# Fitting a nanobody to a helical site on PhoB3

How can a binder cover exposed hydrophobic side chains while also satisfying the charged groups beside them? That is the problem posed by this site on PhoB3, a protein from Cytophagales, where a helix and neighboring loops present both kinds of surface. All structures and outcomes here are computed, and none has been checked in the laboratory.

Target sequence: MMSENYHVLFIDEDVFIRNILRHTLSAEFTITTLPNGIEAMSWLEQGHEPDIIVTELKLPHLDGRELIQLVRGSNLFGHIPILVLSVVDDSATRIDCLDRGADGYINKPFNPMEVRAKIRAILRRTQPSTASLVASY

Starting nanobody: QWQLVESGGGLVQAGGSLRLSCTASGFTISTYSFGWYRQTAGNEREWVAFINPKGFAQYADSVKGRFTISRDNAKNTVYLQMNSLKPEDTAVYYCATEDENIVDDLSWGQGTPVTVSS

Co-folded model of the target and the binder:
Amino acid sequence: MMSENYHVLFIDEDVFIRNILRHTLSAEFTITTLPNGIEAMSWLEQGHEPDIIVTELKLPHLDGRELIQLVRGSNLFGHIPILVLSVVDDSATRIDCLDRGADGYINKPFNPMEVRAKIRAILRRTQPSTASLVASY
Amino acid sequence: QWQLVESGGGLVQAGGSLRLSCTASGFTISTYSFGWYRQTAGNEREWVAFINPKGFAQYADSVKGRFTISRDNAKNTVYLQMNSLKPEDTAVYYCATEDENIVDDLSWGQGTPVTVSS
Repeated sequence: MMSENYHVLFIDEDVFIRNILRHTLSAEFTITTLPNGIEAMSWLEQGHEPDIIVTELKLPHLDGRELIQLVRGSNLFGHIPILVLSVVDDSATRIDCLDRGADGYINKPFNPMEVRAKIRAILRRTQPSTASLVASY
Repeated sequence: QWQLVESGGGLVQAGGSLRLSCTASGFTISTYSFGWYRQTAGNEREWVAFINPKGFAQYADSVKGRFTISRDNAKNTVYLQMNSLKPEDTAVYYCATEDENIVDDLSWGQGTPVTVSS
């Protein structure tokens, strides 16, 4: 049973990583997985509104850095928190992603439970639903 | 059609080693990711390890440091080297790859049983 049915969009070209995260996250979150940045942008432009985006950087066609920039430039979905989960492991790339508007960065290889914890932490800071219930004593 | 055949399972004492093999037929493995999963009676399959075409590997925390996944594209085979085996590693081990037809789905082998005695 989930007290908040948050929706996670997860983007990675690797079917095993998508399946691992779907399995880990599905008990607590609604999860949509997509294999590339073009499908991710198409999905967002159709009016879907995830509560957080988790994306790889190395994606076919539209890479994750470009995806971050496109999301942040949108009046419709530019506010959505973004967590990077990537094989790319250098400070310059991490800094560039944060400067482009990423809210967090996890290097691969990863612990799926750490990813879940990071998602919770970001949502706690960016979503008012856990703190804004009207008190009716 | 795409087929995966696991082999190398058996009975081994705690602390021992086994090497599992997953041989593919009907396609060449060189551009596909592969995973190993395991299953005990009454439970869902548990992910163990995966390897992508470039050789990047990742492991479940319960096996990290003890198991190694590898690929030999020339033999069309993926391996799972299992060292320092524990009784809790007892399961049927399955190899998986990307499904030929269904995006986001996996194609599975028949499984190979592994029993680790105390």

Residues are numbered sequentially along each chain, not by an antibody scheme. Each step makes a change to the current lead, initially the starting nanobody, and is compared with it.

## Step 1: G35->A

Binder G35, in CDR1, only grazes target F16. What does adding a methyl group with G35->A do?

Result: The variant scores below the current lead and is dropped. It has no reliable modelled placement on the target. A possible explanation is that glycine leaves room needed by the F16 ring or by the binder side chains around it.

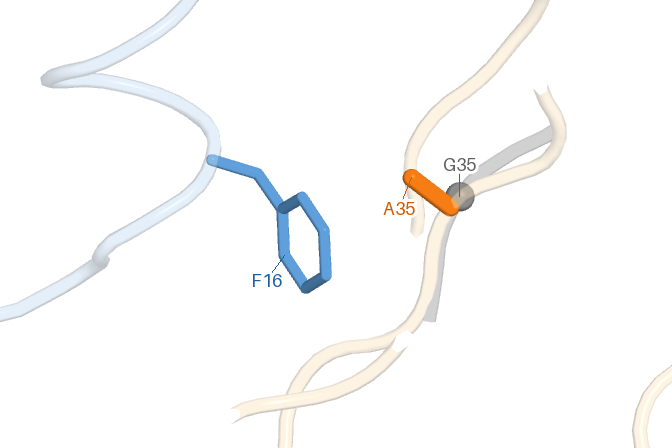
G35->A beside target F16, with the old side chain in gray, the new one in orange and target residues in blue. These views use one predicted model apiece and draw its polar contacts as dashes; the text goes by what most predictions agree on, which may be fewer bonds.

## Step 2: S33->N

Binder S33, also in CDR1, hydrogen-bonds to target D14 and rests against F16. How does S33->N, which keeps the position polar, fare?

Result: Computed binding goes down sharply, and the arrangement of the complex becomes uncertain. Asparagine can donate a hydrogen bond, but its larger amide probably fits poorly where the short hydroxyl reaches D14. S33 stays.

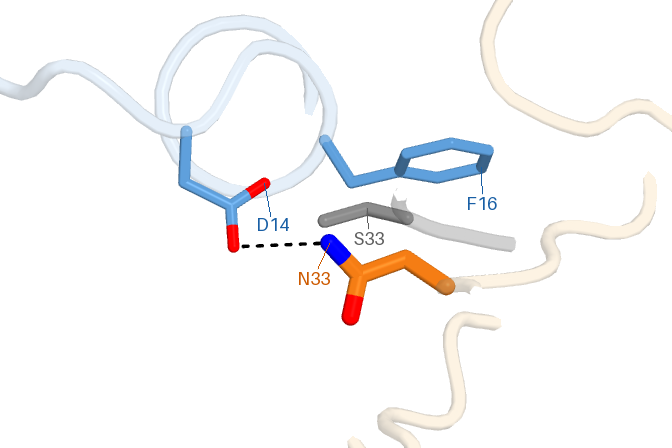
S33->N with target D14 and F16.

## Step 3: S33->I

The same serine borders both acidic D14 and aromatic F16 on the target. What if S33->I makes it hydrophobic?

Result: Predicted affinity is far lower, with no dependable bound structure, so serine is kept. Isoleucine cannot hydrogen-bond to D14 through its side chain. Since polar asparagine also fares badly, added bulk may be the shared problem.

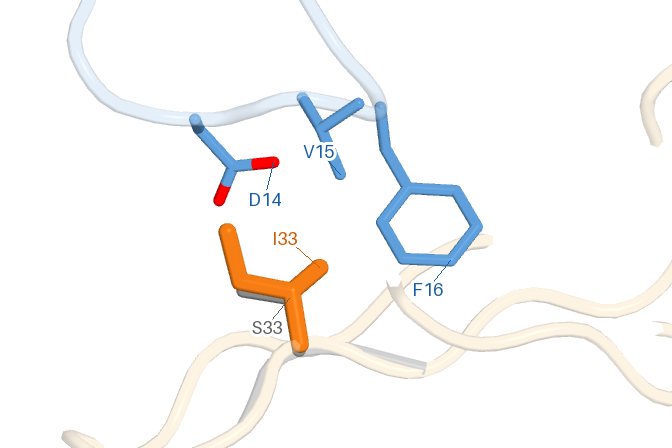
S33->I overlaid on the earlier design's pose, with target D14, V15 and F16.

## Step 4: A96->L

At the base of CDR3, binder A96 sets its methyl group against target F16. What follows when A96->L offers more hydrocarbon surface?

Result: The change is predicted to weaken binding greatly and is discarded. No trustworthy contacts emerge. If alanine already fills the space beside the ring, leucine would push the partners apart.

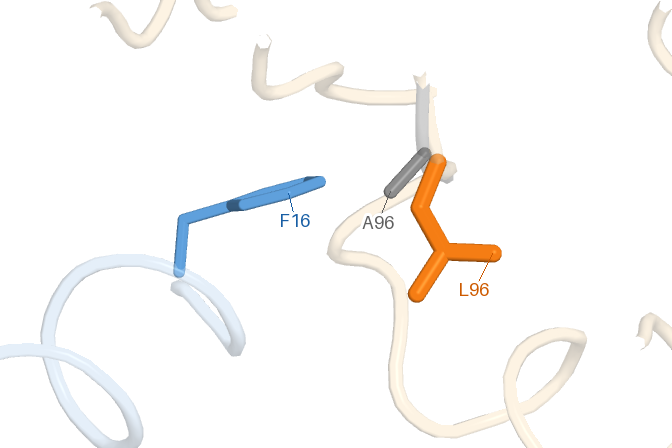
A96->L superimposed on the earlier design's pose, next to target F16.

## Step 5: D105->M

Binder D105, in CDR3, makes only glancing contact with target V15. How does trading its charge for a flexible nonpolar chain, D105->M, turn out?

Result: This design scores far below the current lead and cannot be placed with confidence, so D105 remains. So marginal a contact does not explain so large a loss.

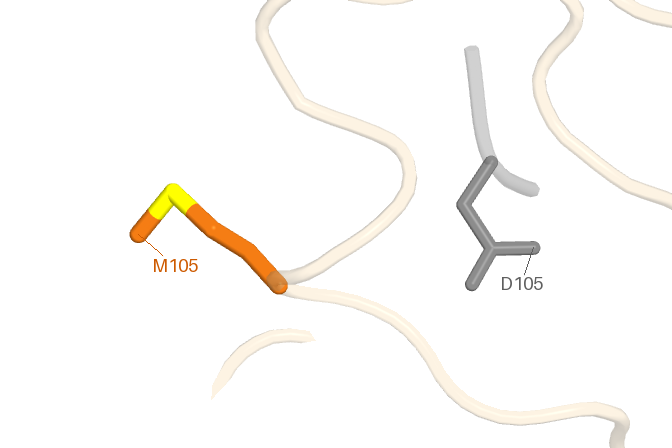
D105->M overlaid on the earlier design's pose, with no target residue near enough to draw.

## Step 6: E98->L

Binder E98, in CDR3, lies against target V15. What happens when E98->L gives that valine a hydrophobic neighbor?

Result: The change is predicted to diminish binding severely, leaving the bound geometry unresolved. Glutamate may suit this spot because its slender stem can touch V15 while its charged tip stays in water, an arrangement that branched leucine cannot copy. E98 is retained.

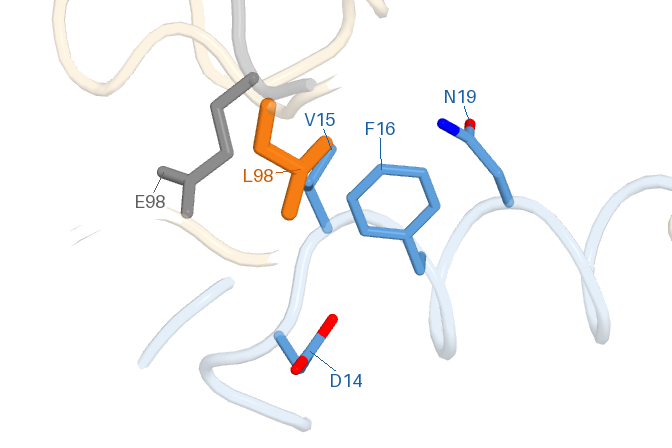
E98->L laid over the earlier design's pose, with target D14, V15, F16 and N19.

## Step 7: Q58->E

Binder Q58, in CDR2, contacts target P109 and F110 and hydrogen-bonds to the F110 backbone. What is the effect of Q58->E, which keeps the shape but adds a charge?

Result: Computed binding falls steeply, no convincing complex emerges, and Q58 stays. Glutamate lacks the amide's hydrogen-bond donor, which the target backbone may require. Holding a charge against proline and phenylalanine could add a further cost.

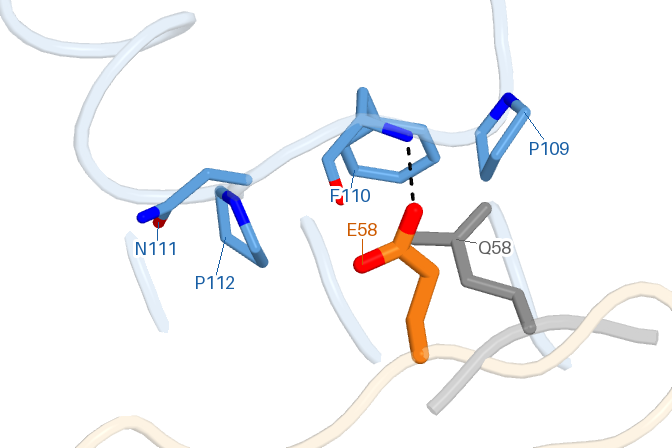
Q58->E with target P109, F110, N111 and P112.

## Step 8: F56->M

The ring of binder F56, in CDR2, leans on target V87, K108 and P109. How does F56->M, from one hydrophobic residue to another, compare?

Result: Predicted affinity is much lower, and the model gives no firm position for the variant. A broad, rigid ring probably covers these loop residues better than a thin, flexible chain. The current lead keeps F56.

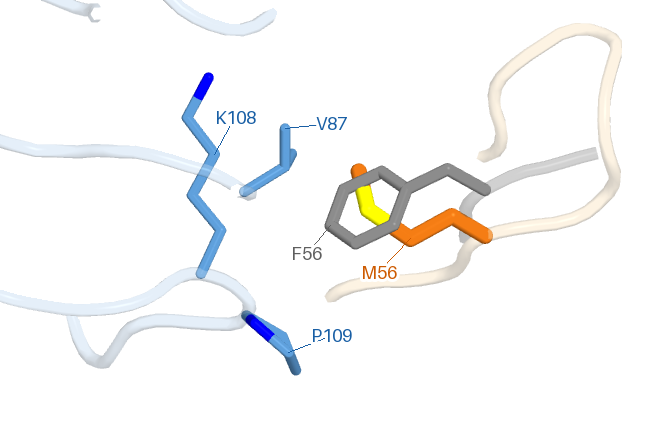
F56->M with target V87, K108 and P109.

## Step 9: D104->Y

Binder D104, in CDR3, forms salt bridges with target R18 and R22. Aromatic rings can also pair with arginine, so what does D104->Y do?

Result: It is predicted to weaken binding substantially and is set aside. Tyrosine's contacts cannot be assigned, but a bulky neutral ring is likely a poor substitute for a compact negative charge beside these arginines.

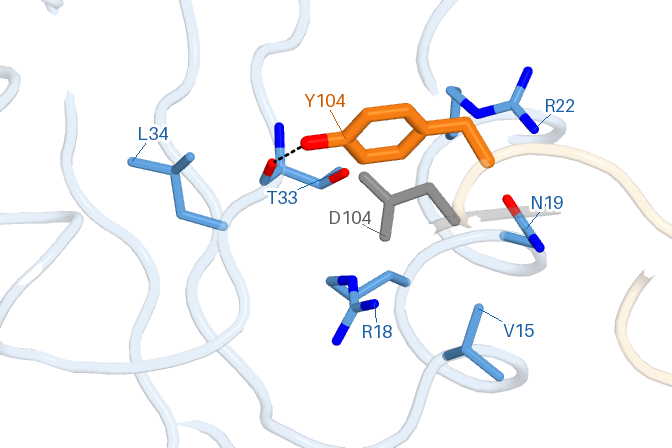
D104->Y with target V15, R18, N19, R22, T33 and L34.

## Step 10: A96->Q

Binder A96 still touches target F16. How does A96->Q, which brings a flexible polar side chain, perform?

Result: The variant scores far below the current lead, without a credible bound arrangement, and alanine stays. Glutamine and leucine differ in polarity but are both larger than alanine, which suggests that space is the limit.

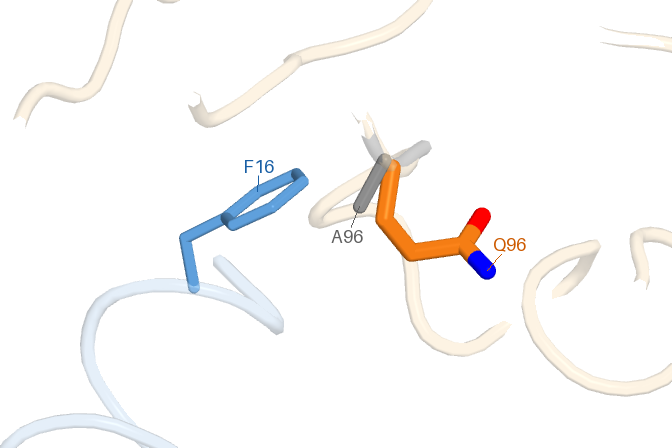
A96->Q overlaid on the earlier design's pose, beside target F16.

## Step 11: K54->D

Binder K54, in CDR2, has no persistent contact with the target. What comes of reversing its charge with K54->D?

Result: The change is predicted to boost binding greatly, and this variant becomes the current lead. D54 makes no lasting contact either, though in CDR3 the backbone of binder V103 gains a hydrogen bond to target R18. Target K58 lies near position 54, so replacing a positive charge with a negative one may turn longer-range repulsion into attraction.

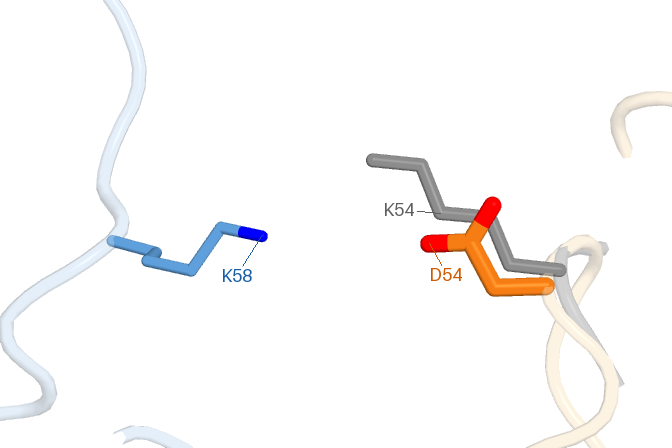
K54->D with target K58.

## Step 12: D105->K

With D54 carried forward, binder D105 still just brushes target V15. What does the opposite charge reversal, D105->K, do here?

Result: Computed binding is essentially unchanged, so the current lead keeps D105. Lysine forms no consistent target contact. A negative charge seems unnecessary here, and the contrast with methionine may reflect a preference for a water-friendly side chain, although methionine was tried before D54 was present.

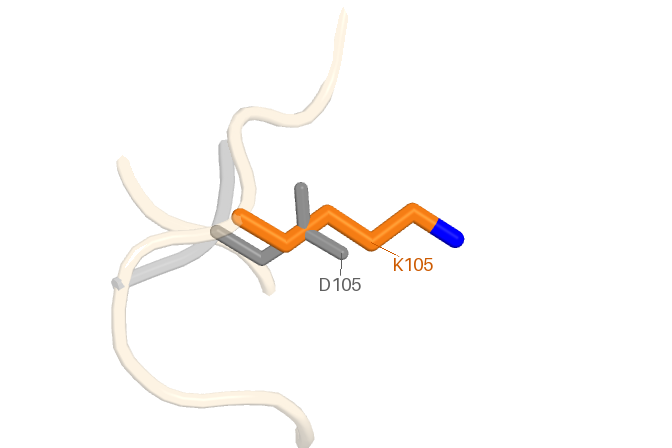
D105->K, with no target residue close enough to show.

## Step 13: F56->S

In the current lead, binder F56 sits against target K108 and P109. How does the small, polar replacement F56->S fare?

Result: Predicted affinity is far lower, the binder's placement is uncertain, and the change is rejected. Serine probably leaves the loop surface uncovered. Together with the methionine result, this points to a need for the ring's size and shape.

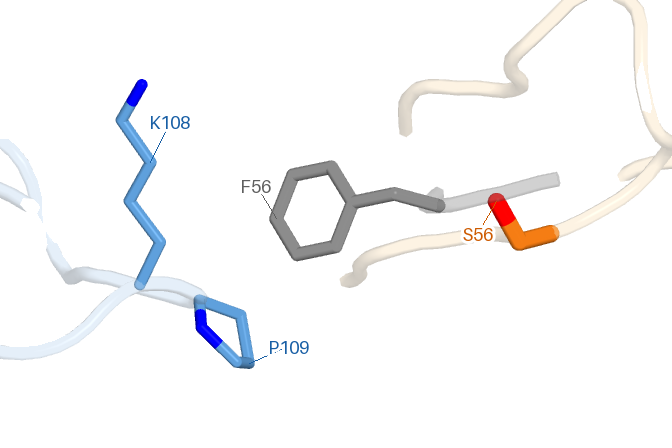
F56->S with target K108 and P109.

## Step 14: F34->M

Binder F34, in CDR1, has only a faint contact with target F16. What happens when F34->M replaces this ring?

Result: Computed binding goes up, and M34 joins D54 in the current lead. Methionine also only skims F16, and the hydrogen bond from the binder's V103 backbone to target R18 disappears, so these contacts do not explain the gain. This position usually points into the nanobody core, where methionine might adjust how CDR1 sits.

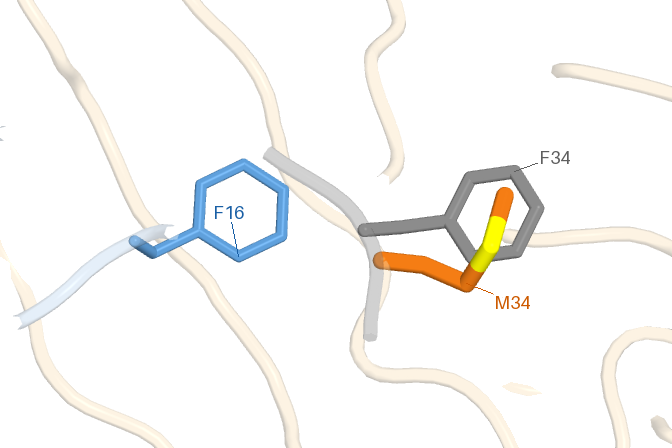
F34->M with target F16.

## Step 15: F50->W

Binder F50, in CDR2, nestles against target F16, I17 and I20. What does enlarging the ring with F50->W do?

Result: The variant scores far below the current lead, and F50 is kept. Tryptophan touches target D14, F16 and I17 and hydrogen-bonds to D14, but loses I20. Elsewhere, binder D104 loses its backbone hydrogen bond to target N19 and its close packing against R22. The larger ring may shift the binder along the helix, costing more than the new hydrogen bond returns.

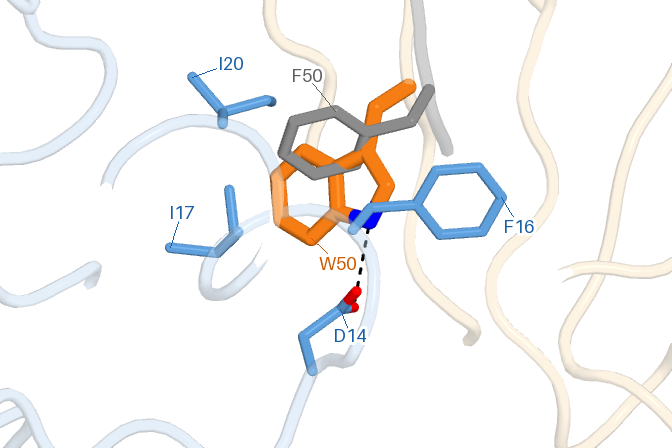
F50->W with target D14, F16, I17 and I20.

## The best design

The best design in the series carries F34->M + K54->D. It scores far above the starting nanobody, and its interface is modelled with confidence.

Final sequence: QWQLVESGGGLVQAGGSLRLSCTASGFTISTYSMGWYRQTAGNEREWVAFINPDGFAQYADSVKGRFTISRDNAKNTVYLQMNSLKPEDTAVYYCATEDENIVDDLSWGQGTPVTVSS

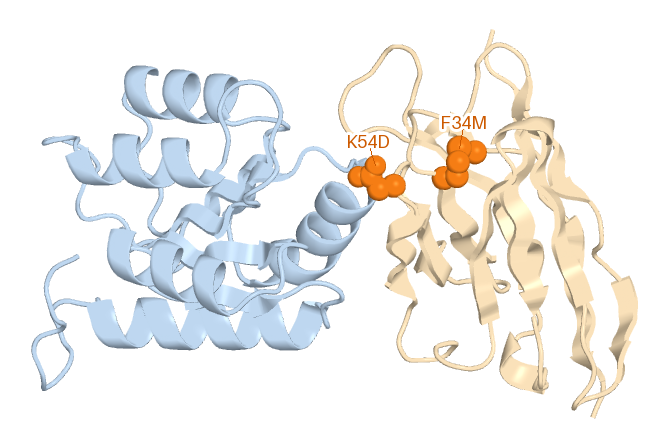
The whole final complex, with the target in pale blue, the binder in pale orange and the side chains from F34->M + K54->D as orange spheres.

## What this target wants from a binder

The predictions favor a close fit around target F16, supplied by binder S33, Y37, F50, A96 and L106. Position 33 does best with a small hydroxyl for target D14, position 96 with alanine, and nearby position 35 with glycine. Phenylalanine suits position 50, where it shares target I20 with binder W47.

Around that center, the models favor binder F56 over the target's loops, the Q58 amide at the backbone of target F110, E98 along target V15, and acidic D104 beside target R18 and R22. Binder D61 hydrogen-bonds to target N111, but like Y37, W47 and L106 it is never varied, so its preferences are unknown. Positions with little direct contact matter too, with aspartate favored at 54 and methionine at 34.

The predictions argue against adding bulk around target F16, giving up the ring at binder position 56, or placing an acid at 58. They also disfavor swapping the charged residues at 98, 104 or 105 for hydrophobic ones.